# Antibody Fv mutations against an Rrf2 family regulator

The target is an Rrf2 family transcriptional regulator from Verrucomicrobiota.

Target sequence: MRISRRAEYALRALLLIARDQEEKIHQIQELSERGNIPVKFLEQILLHLRNEGLLSSKRGVGGGYSLRKRPSDIAVLDIVELLDGPIAPLPCALERSADPCGCPDPLHCPLRPLMQQTREMIRDLFSSKTLQDLLDESRGEHALAFEI

Starting Fv, numbered sequentially along each chain: VH: QVQLQQSDAELVKPGASVKISCKASGYTFTNFYIHWAKQKPEQGLEWIGYIKPGNGRTKYNEKFKGKATLTADKSSSTAYMQLNSLTSEDSAVYFCKRGIYTHWGQGTTLTVSS VL: DIQMTQSPASLSVSVGETVTITCRASENIGKSLAWYQQKQGKSPQLLVYAASILKDGVPSRFSGSGSGTQYSLKINSLQSEDFGSYYCQHNWLQEVTFGGGTRLEIK

All structures and binding effects, however plausible, are computed predictions rather than measurements.

## Step 1. Heavy-chain Y33T and light-chain L93I

Heavy-chain Y33 rests on target S128 and hydrogen-bonds to D133. Light-chain L93 contacts target L54, K69, D73 and I74, with a backbone hydrogen bond to D78. In a word, predicted binding with Y33T and L93I is better, and this variant becomes the template.

T33 hydrogen-bonds to target S128, while I93 keeps the leucine's contacts except I74. Heavy-chain K52 now packs against target D133. A smaller polar residue may fit better beside S128, but neither mutation can be credited alone.

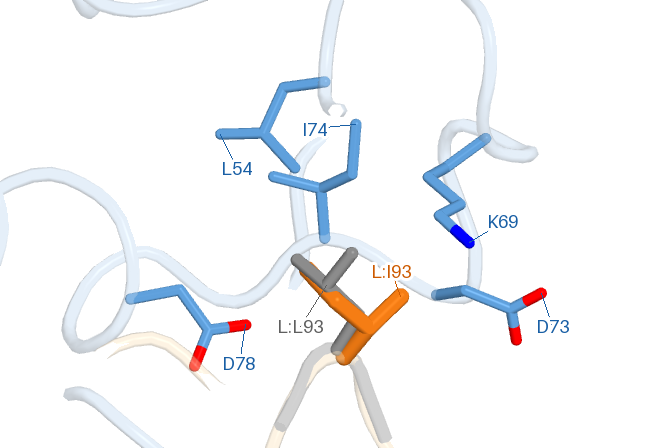
Light-chain L93I near target L54, K69, D73, I74 and D78, with the old side chain gray, the new one orange and target residues blue. Only one of the repeated predictions is pictured each time, with dashes for its possible hydrogen bonds; the description keeps to bonds found in a majority of the models.

## Step 2. Light-chain Y49G

Framework residue Y49 lies against target R119 and R123 and hydrogen-bonds to R119. Following Y49G, the complex shows essentially unchanged predicted binding, and the template stands.

Glycine makes no lasting contact, and light-chain K55 loses its salt bridge to target E120, while the light-chain D56 backbone gains a hydrogen bond to Q116. The tyrosine apparently offers little net benefit beside these arginines.

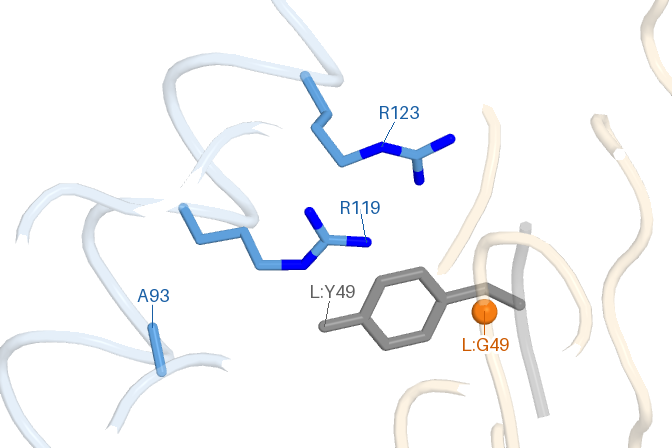
Light-chain Y49G with target A93, R119 and R123.

## Step 3. Light-chain Y49F and I93L

Y49 engages target R119 and R123, and I93 contacts target L54, K69, D73 and D78. The Y49F/I93L variant brings no predicted gain or loss and is set aside.

F49 preserves the packing without the hydrogen bond. L93 regains target I74 but loses D73 and the backbone bond to D78. Barring offsetting effects, the hydroxyl seems dispensable and either aliphatic isomer serves at position 93.

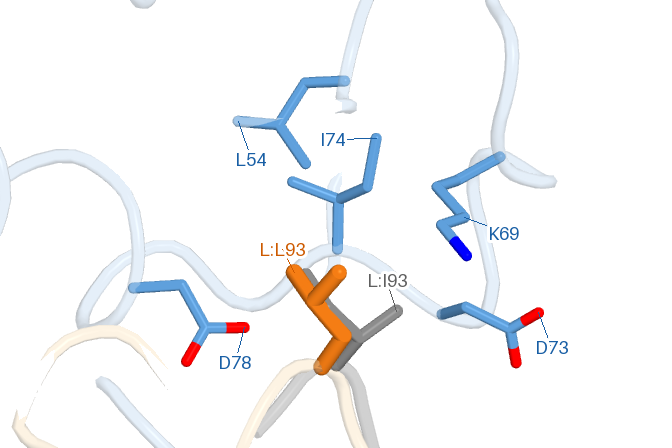
Light-chain I93L with target L54, K69, D73, I74 and D78.

## Step 4. Heavy-chain G99A

G99, in CDR-H3, only grazes target D124. The modeled complex suggests that G99A tightens binding relative to the template, so it is carried forward.

A99 packs against D124. The added methyl probably fills a small gap against the target helix, and may also restrict the loop's flexibility.

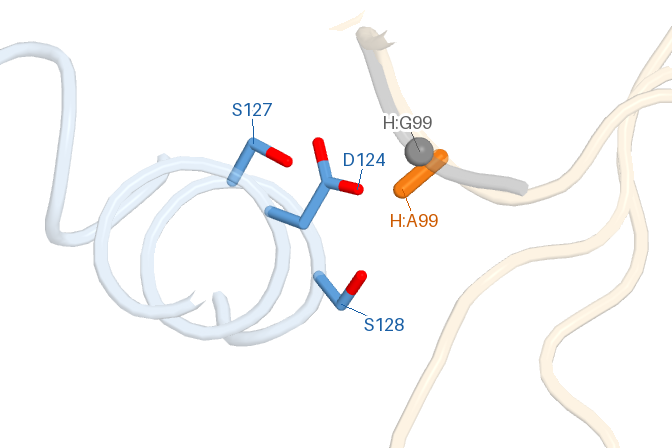
Heavy-chain G99A with target D124, S127 and S128.

## Step 5. Light-chain Q94E

Q94, in CDR-L3, contacts target D73 and T130 and hydrogen-bonds to the backbones of D73 and S127. With Q94E, the binder is expected to bind less tightly, and glutamine is retained.

E94 keeps the D73 and T130 contacts but loses the bond to S127. Because the side chains are similar in shape, the likeliest cost is a negative charge placed beside target D73.

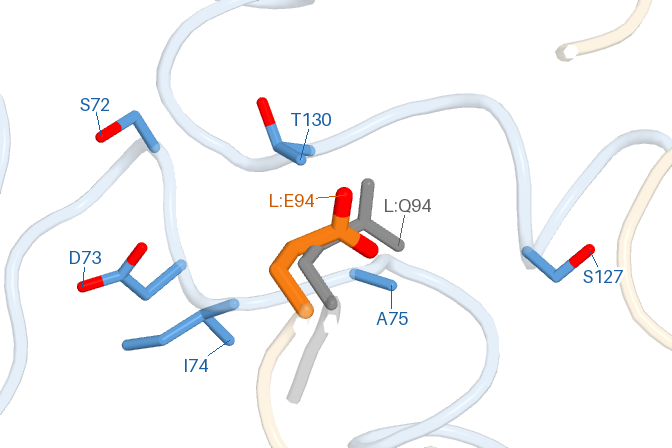
Light-chain Q94E with target S72, D73, I74, A75, S127 and T130.

## Step 6. Heavy-chain H103R and light-chain L54H

Heavy-chain H103 brushes target D124, and light-chain L54 makes only marginal contact with target E95. The predicted effect of H103R with L54H is best summarized as neutral, and neither is adopted.

Neither new residue holds a stable contact. Both positions seem too peripheral for these side chains to exploit the nearby acidic groups.

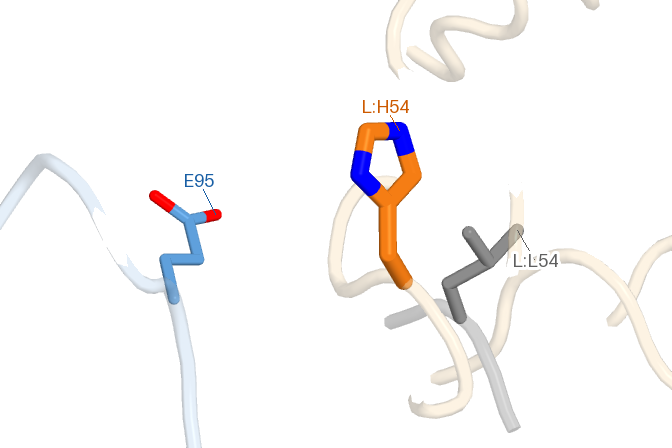
Light-chain L54H with target E95.

## Step 7. Light-chain Y49F and D56E

Y49 sits against target R119 and R123, while D56, in CDR-L2, leans on target Q116. Following Y49F and D56E, modeled binding stays about the same, as does the template.

F49 again packs without hydrogen bonding. The longer E56 keeps Q116 and forms a salt bridge with target R112, but also approaches target E95, so attraction and repulsion may cancel.

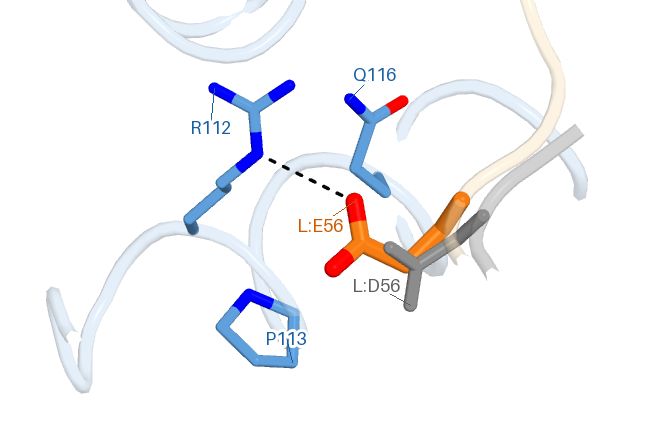
Light-chain D56E with target R112, P113 and Q116.

## Step 8. Light-chain Y49E and V96Q

Y49 packs against target R119 and R123 and hydrogen-bonds to the former; V96, in CDR-L3, has no persistent target contact. The Y49E/V96Q variant is predicted to bind far better and becomes the template.

E49 forms salt bridges with R119 and R123, whereas Q96 remains out of contact. Elsewhere, light-chain D56 gains a hydrogen bond to target Q116, and heavy-chain T33 and I100 lose some hydrogen bonding.

Charge complementarity is a plausible explanation, since tyrosine, phenylalanine and glycine, all uncharged, behave alike at position 49. Neither mutation is tested alone, however, and Q96 could act indirectly.

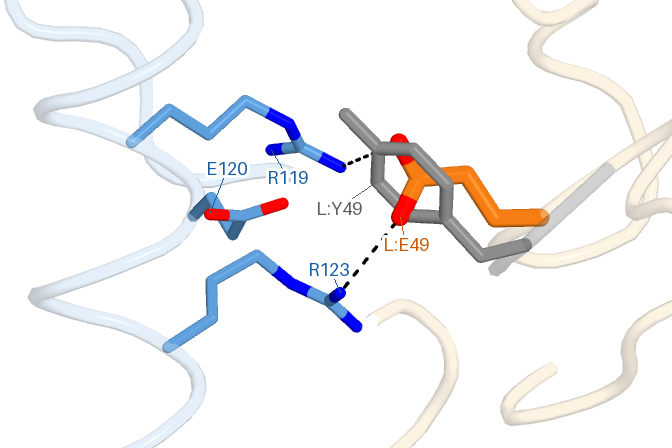
Light-chain Y49E with target R119, E120 and R123.

## Step 9. Heavy-chain R98Y and A99I

R98 forms a salt bridge with target D124, against which A99 also packs. Modeling suggests that R98Y with A99I greatly loosens binding, and the template is kept.

Y98 hydrogen-bonds to target E120 instead, and I99 contacts E120 and D124. Heavy-chain T33 and K52 lose their hydrogen bonds to target S128, with T33 turning to D124. Losing the charge pair and adding bulk may together push the heavy chain out of register.

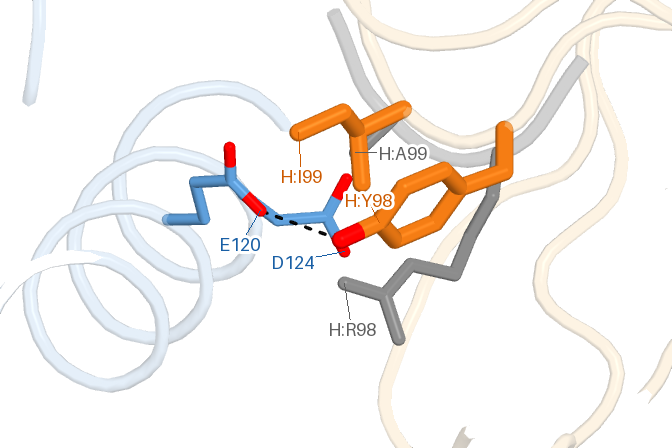
Heavy-chain R98Y and A99I with target E120 and D124, the old binder superposed on the new pose.

## Step 10. Heavy-chain R98M and T102L

R98 pairs with target D124, while T102 only skims target E120 and D124. With R98M and T102L, weaker binding is expected, so both are discarded.

M98 finds no stable partner, and L102 packs against E120. Heavy-chain F32 moves from target L125 toward E120 and M121, and T33 loses its backbone bond to S128. Both variants lacking R98 fare worse, which suggests its salt bridge anchors the loop, although each carries a second mutation.

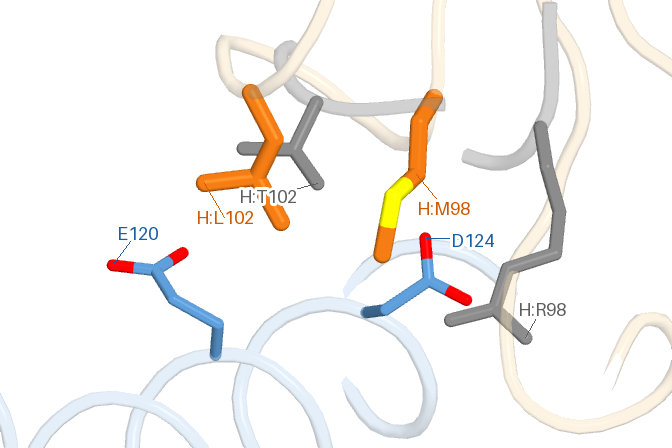
Heavy-chain R98M and T102L with target E120 and D124.

## Step 11. Heavy-chain F32H and light-chain Q94T

Heavy-chain F32 covers target D124 and L125. Light-chain Q94 contacts target D73 and T130 and hydrogen-bonds to the S127 backbone. In short, predicted binding with F32H and Q94T is far worse, and the template stands.

H32 hydrogen-bonds to D124 but leaves L125, and T94 keeps only D73. Heavy-chain A99 also loses its packing on D124. Poorer packing by both chains may outweigh the new polar contact.

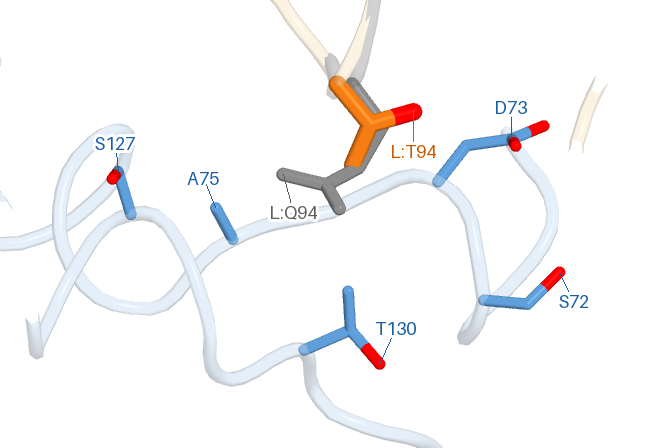
Light-chain Q94T with target S72, D73, A75, S127 and T130.

## Step 12. Heavy-chain K52L and light-chain I93F

Heavy-chain K52 forms a salt bridge with target D133 and hydrogen-bonds to the S128 backbone. Light-chain I93 contacts target K69 and D73 and bonds to D78 through its backbone. Following K52L and I93F, the complex shows severely impaired predicted binding, and neither is kept.

L52 scarcely reaches S128, and heavy-chain R57 loses its salt bridge to target D136. F93 keeps the isoleucine's contacts and adds packing on target L54, I74 and D78. Removing the lysine's charge is the more evident liability, but crowding by F93 cannot be excluded.

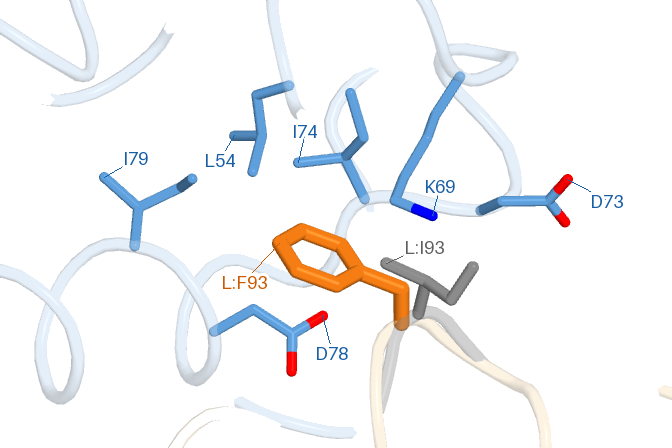
Light-chain I93F with target L54, K69, D73, I74, D78 and I79.

## Step 13. Light-chain W92V and Q94F

W92 lies across target L54, D78 and L82, while Q94 engages target D73, S127 and T130. The W92V/Q94F variant is predicted to bind far worse and is dropped.

The modeled placement is too uncertain to assign new contacts. Valine may leave a hydrophobic patch uncovered, and phenylalanine may fit poorly in a polar site, but both explanations are conjecture.

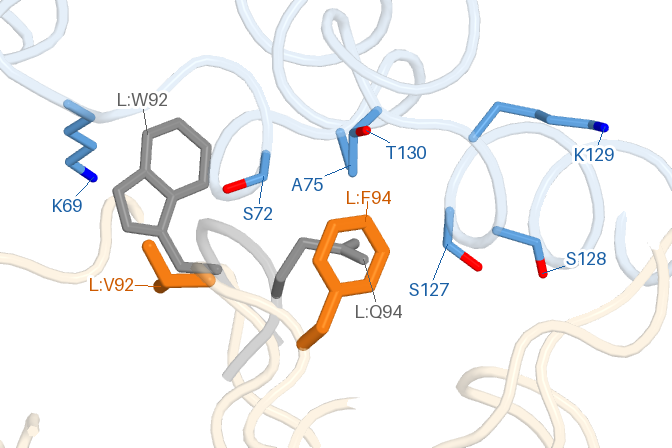
Light-chain W92V and Q94F with target K69, S72, A75, S127, S128, K129 and T130.

## Step 14. Light-chain Q94S

Q94 spans target D73, T130 and the S127 backbone. The model suggests that Q94S leaves binding roughly unchanged, so glutamine stays.

S94 gives up S127 and T130 but hydrogen-bonds to the D73 backbone, which may compensate. The S127 bond thus seems replaceable, supporting charge as the problem with Q94E.

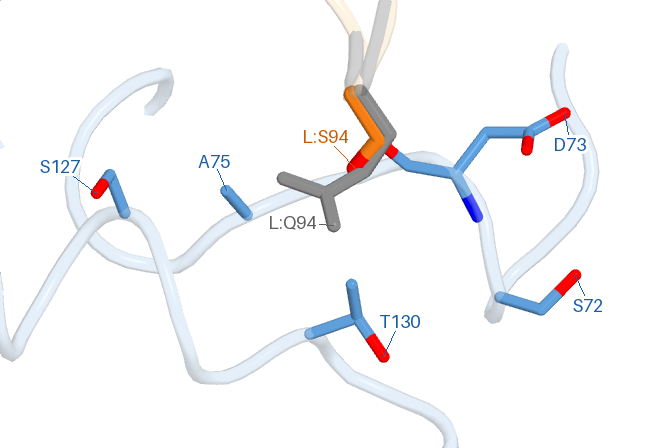
Light-chain Q94S with target S72, D73, A75, S127 and T130.

## Step 15. Heavy-chain F32H

F32, in CDR-H1, rests on target D124 and L125. With F32H alone, the binder is expected to bind less tightly, and phenylalanine is retained.

H32 contacts only L125 here, versus only D124 in step 11, suggesting that the smaller, more polar ring cannot cover both. The larger loss in step 11 implies that Q94T adds a cost there, perhaps through its β-branching.

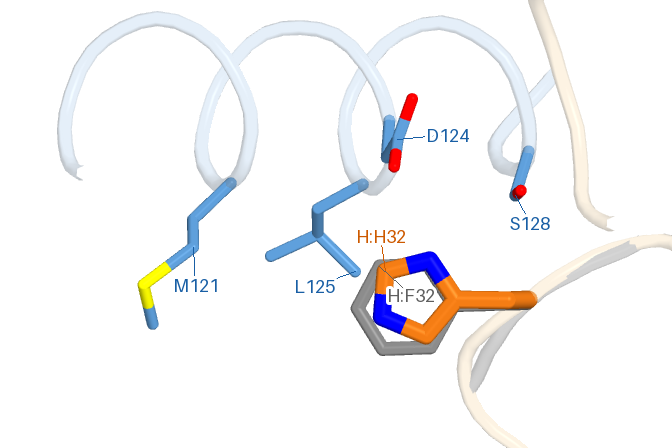
Heavy-chain F32H with target M121, D124, L125 and S128.

## Final design and target preferences

The best design is the step 8 template, carrying heavy-chain Y33T and G99A and light-chain Y49E, L93I and V96Q. Its interface is modeled with confidence, and its predicted binding is far better than that of the starting Fv.

Final sequence: VH: QVQLQQSDAELVKPGASVKISCKASGYTFTNFTIHWAKQKPEQGLEWIGYIKPGNGRTKYNEKFKGKATLTADKSSSTAYMQLNSLTSEDSAVYFCKRAIYTHWGQGTTLTVSS VL: DIQMTQSPASLSVSVGETVTITCRASENIGKSLAWYQQKQGKSPQLLVEAASILKDGVPSRFSGSGSGTQYSLKINSLQSEDFGSYYCQHNWIQEQTFGGGTRLEIK

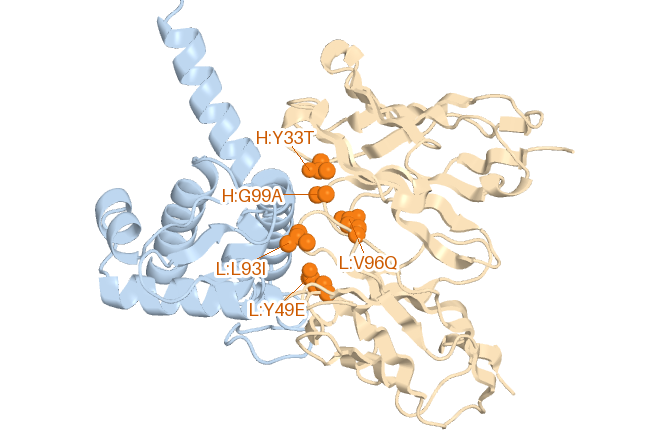
The final complex, with the target pale blue, the binder pale orange and side chains that differ from the start as orange spheres.

The predictions favor matching the target's charges patch by patch. Its acidic D124, D133 and D136 are met by basic heavy-chain R98, K52 and R57, and its basic R119 and R123 by acidic light-chain E49. Support for these assignments comes from modeled contacts and paired mutations.

Side-chain size also appears to matter. On the heavy chain, the models favor alanine at 99 against target D124, phenylalanine at 32 over D124 and L125, and possibly the small, polar threonine at 33 beside S128. On the light chain, they support a large aromatic at 92 over target L54 and L82, isoleucine or leucine at 93, and uncharged glutamine or serine at 94 beside D73.

The predictions disfavor glutamate, and probably threonine, at light-chain 94, as well as histidine at heavy-chain 32. Variants that remove heavy-chain R98, heavy-chain K52 or light-chain W92 also fare worse, and added contacts elsewhere are no assurance of tighter predicted binding.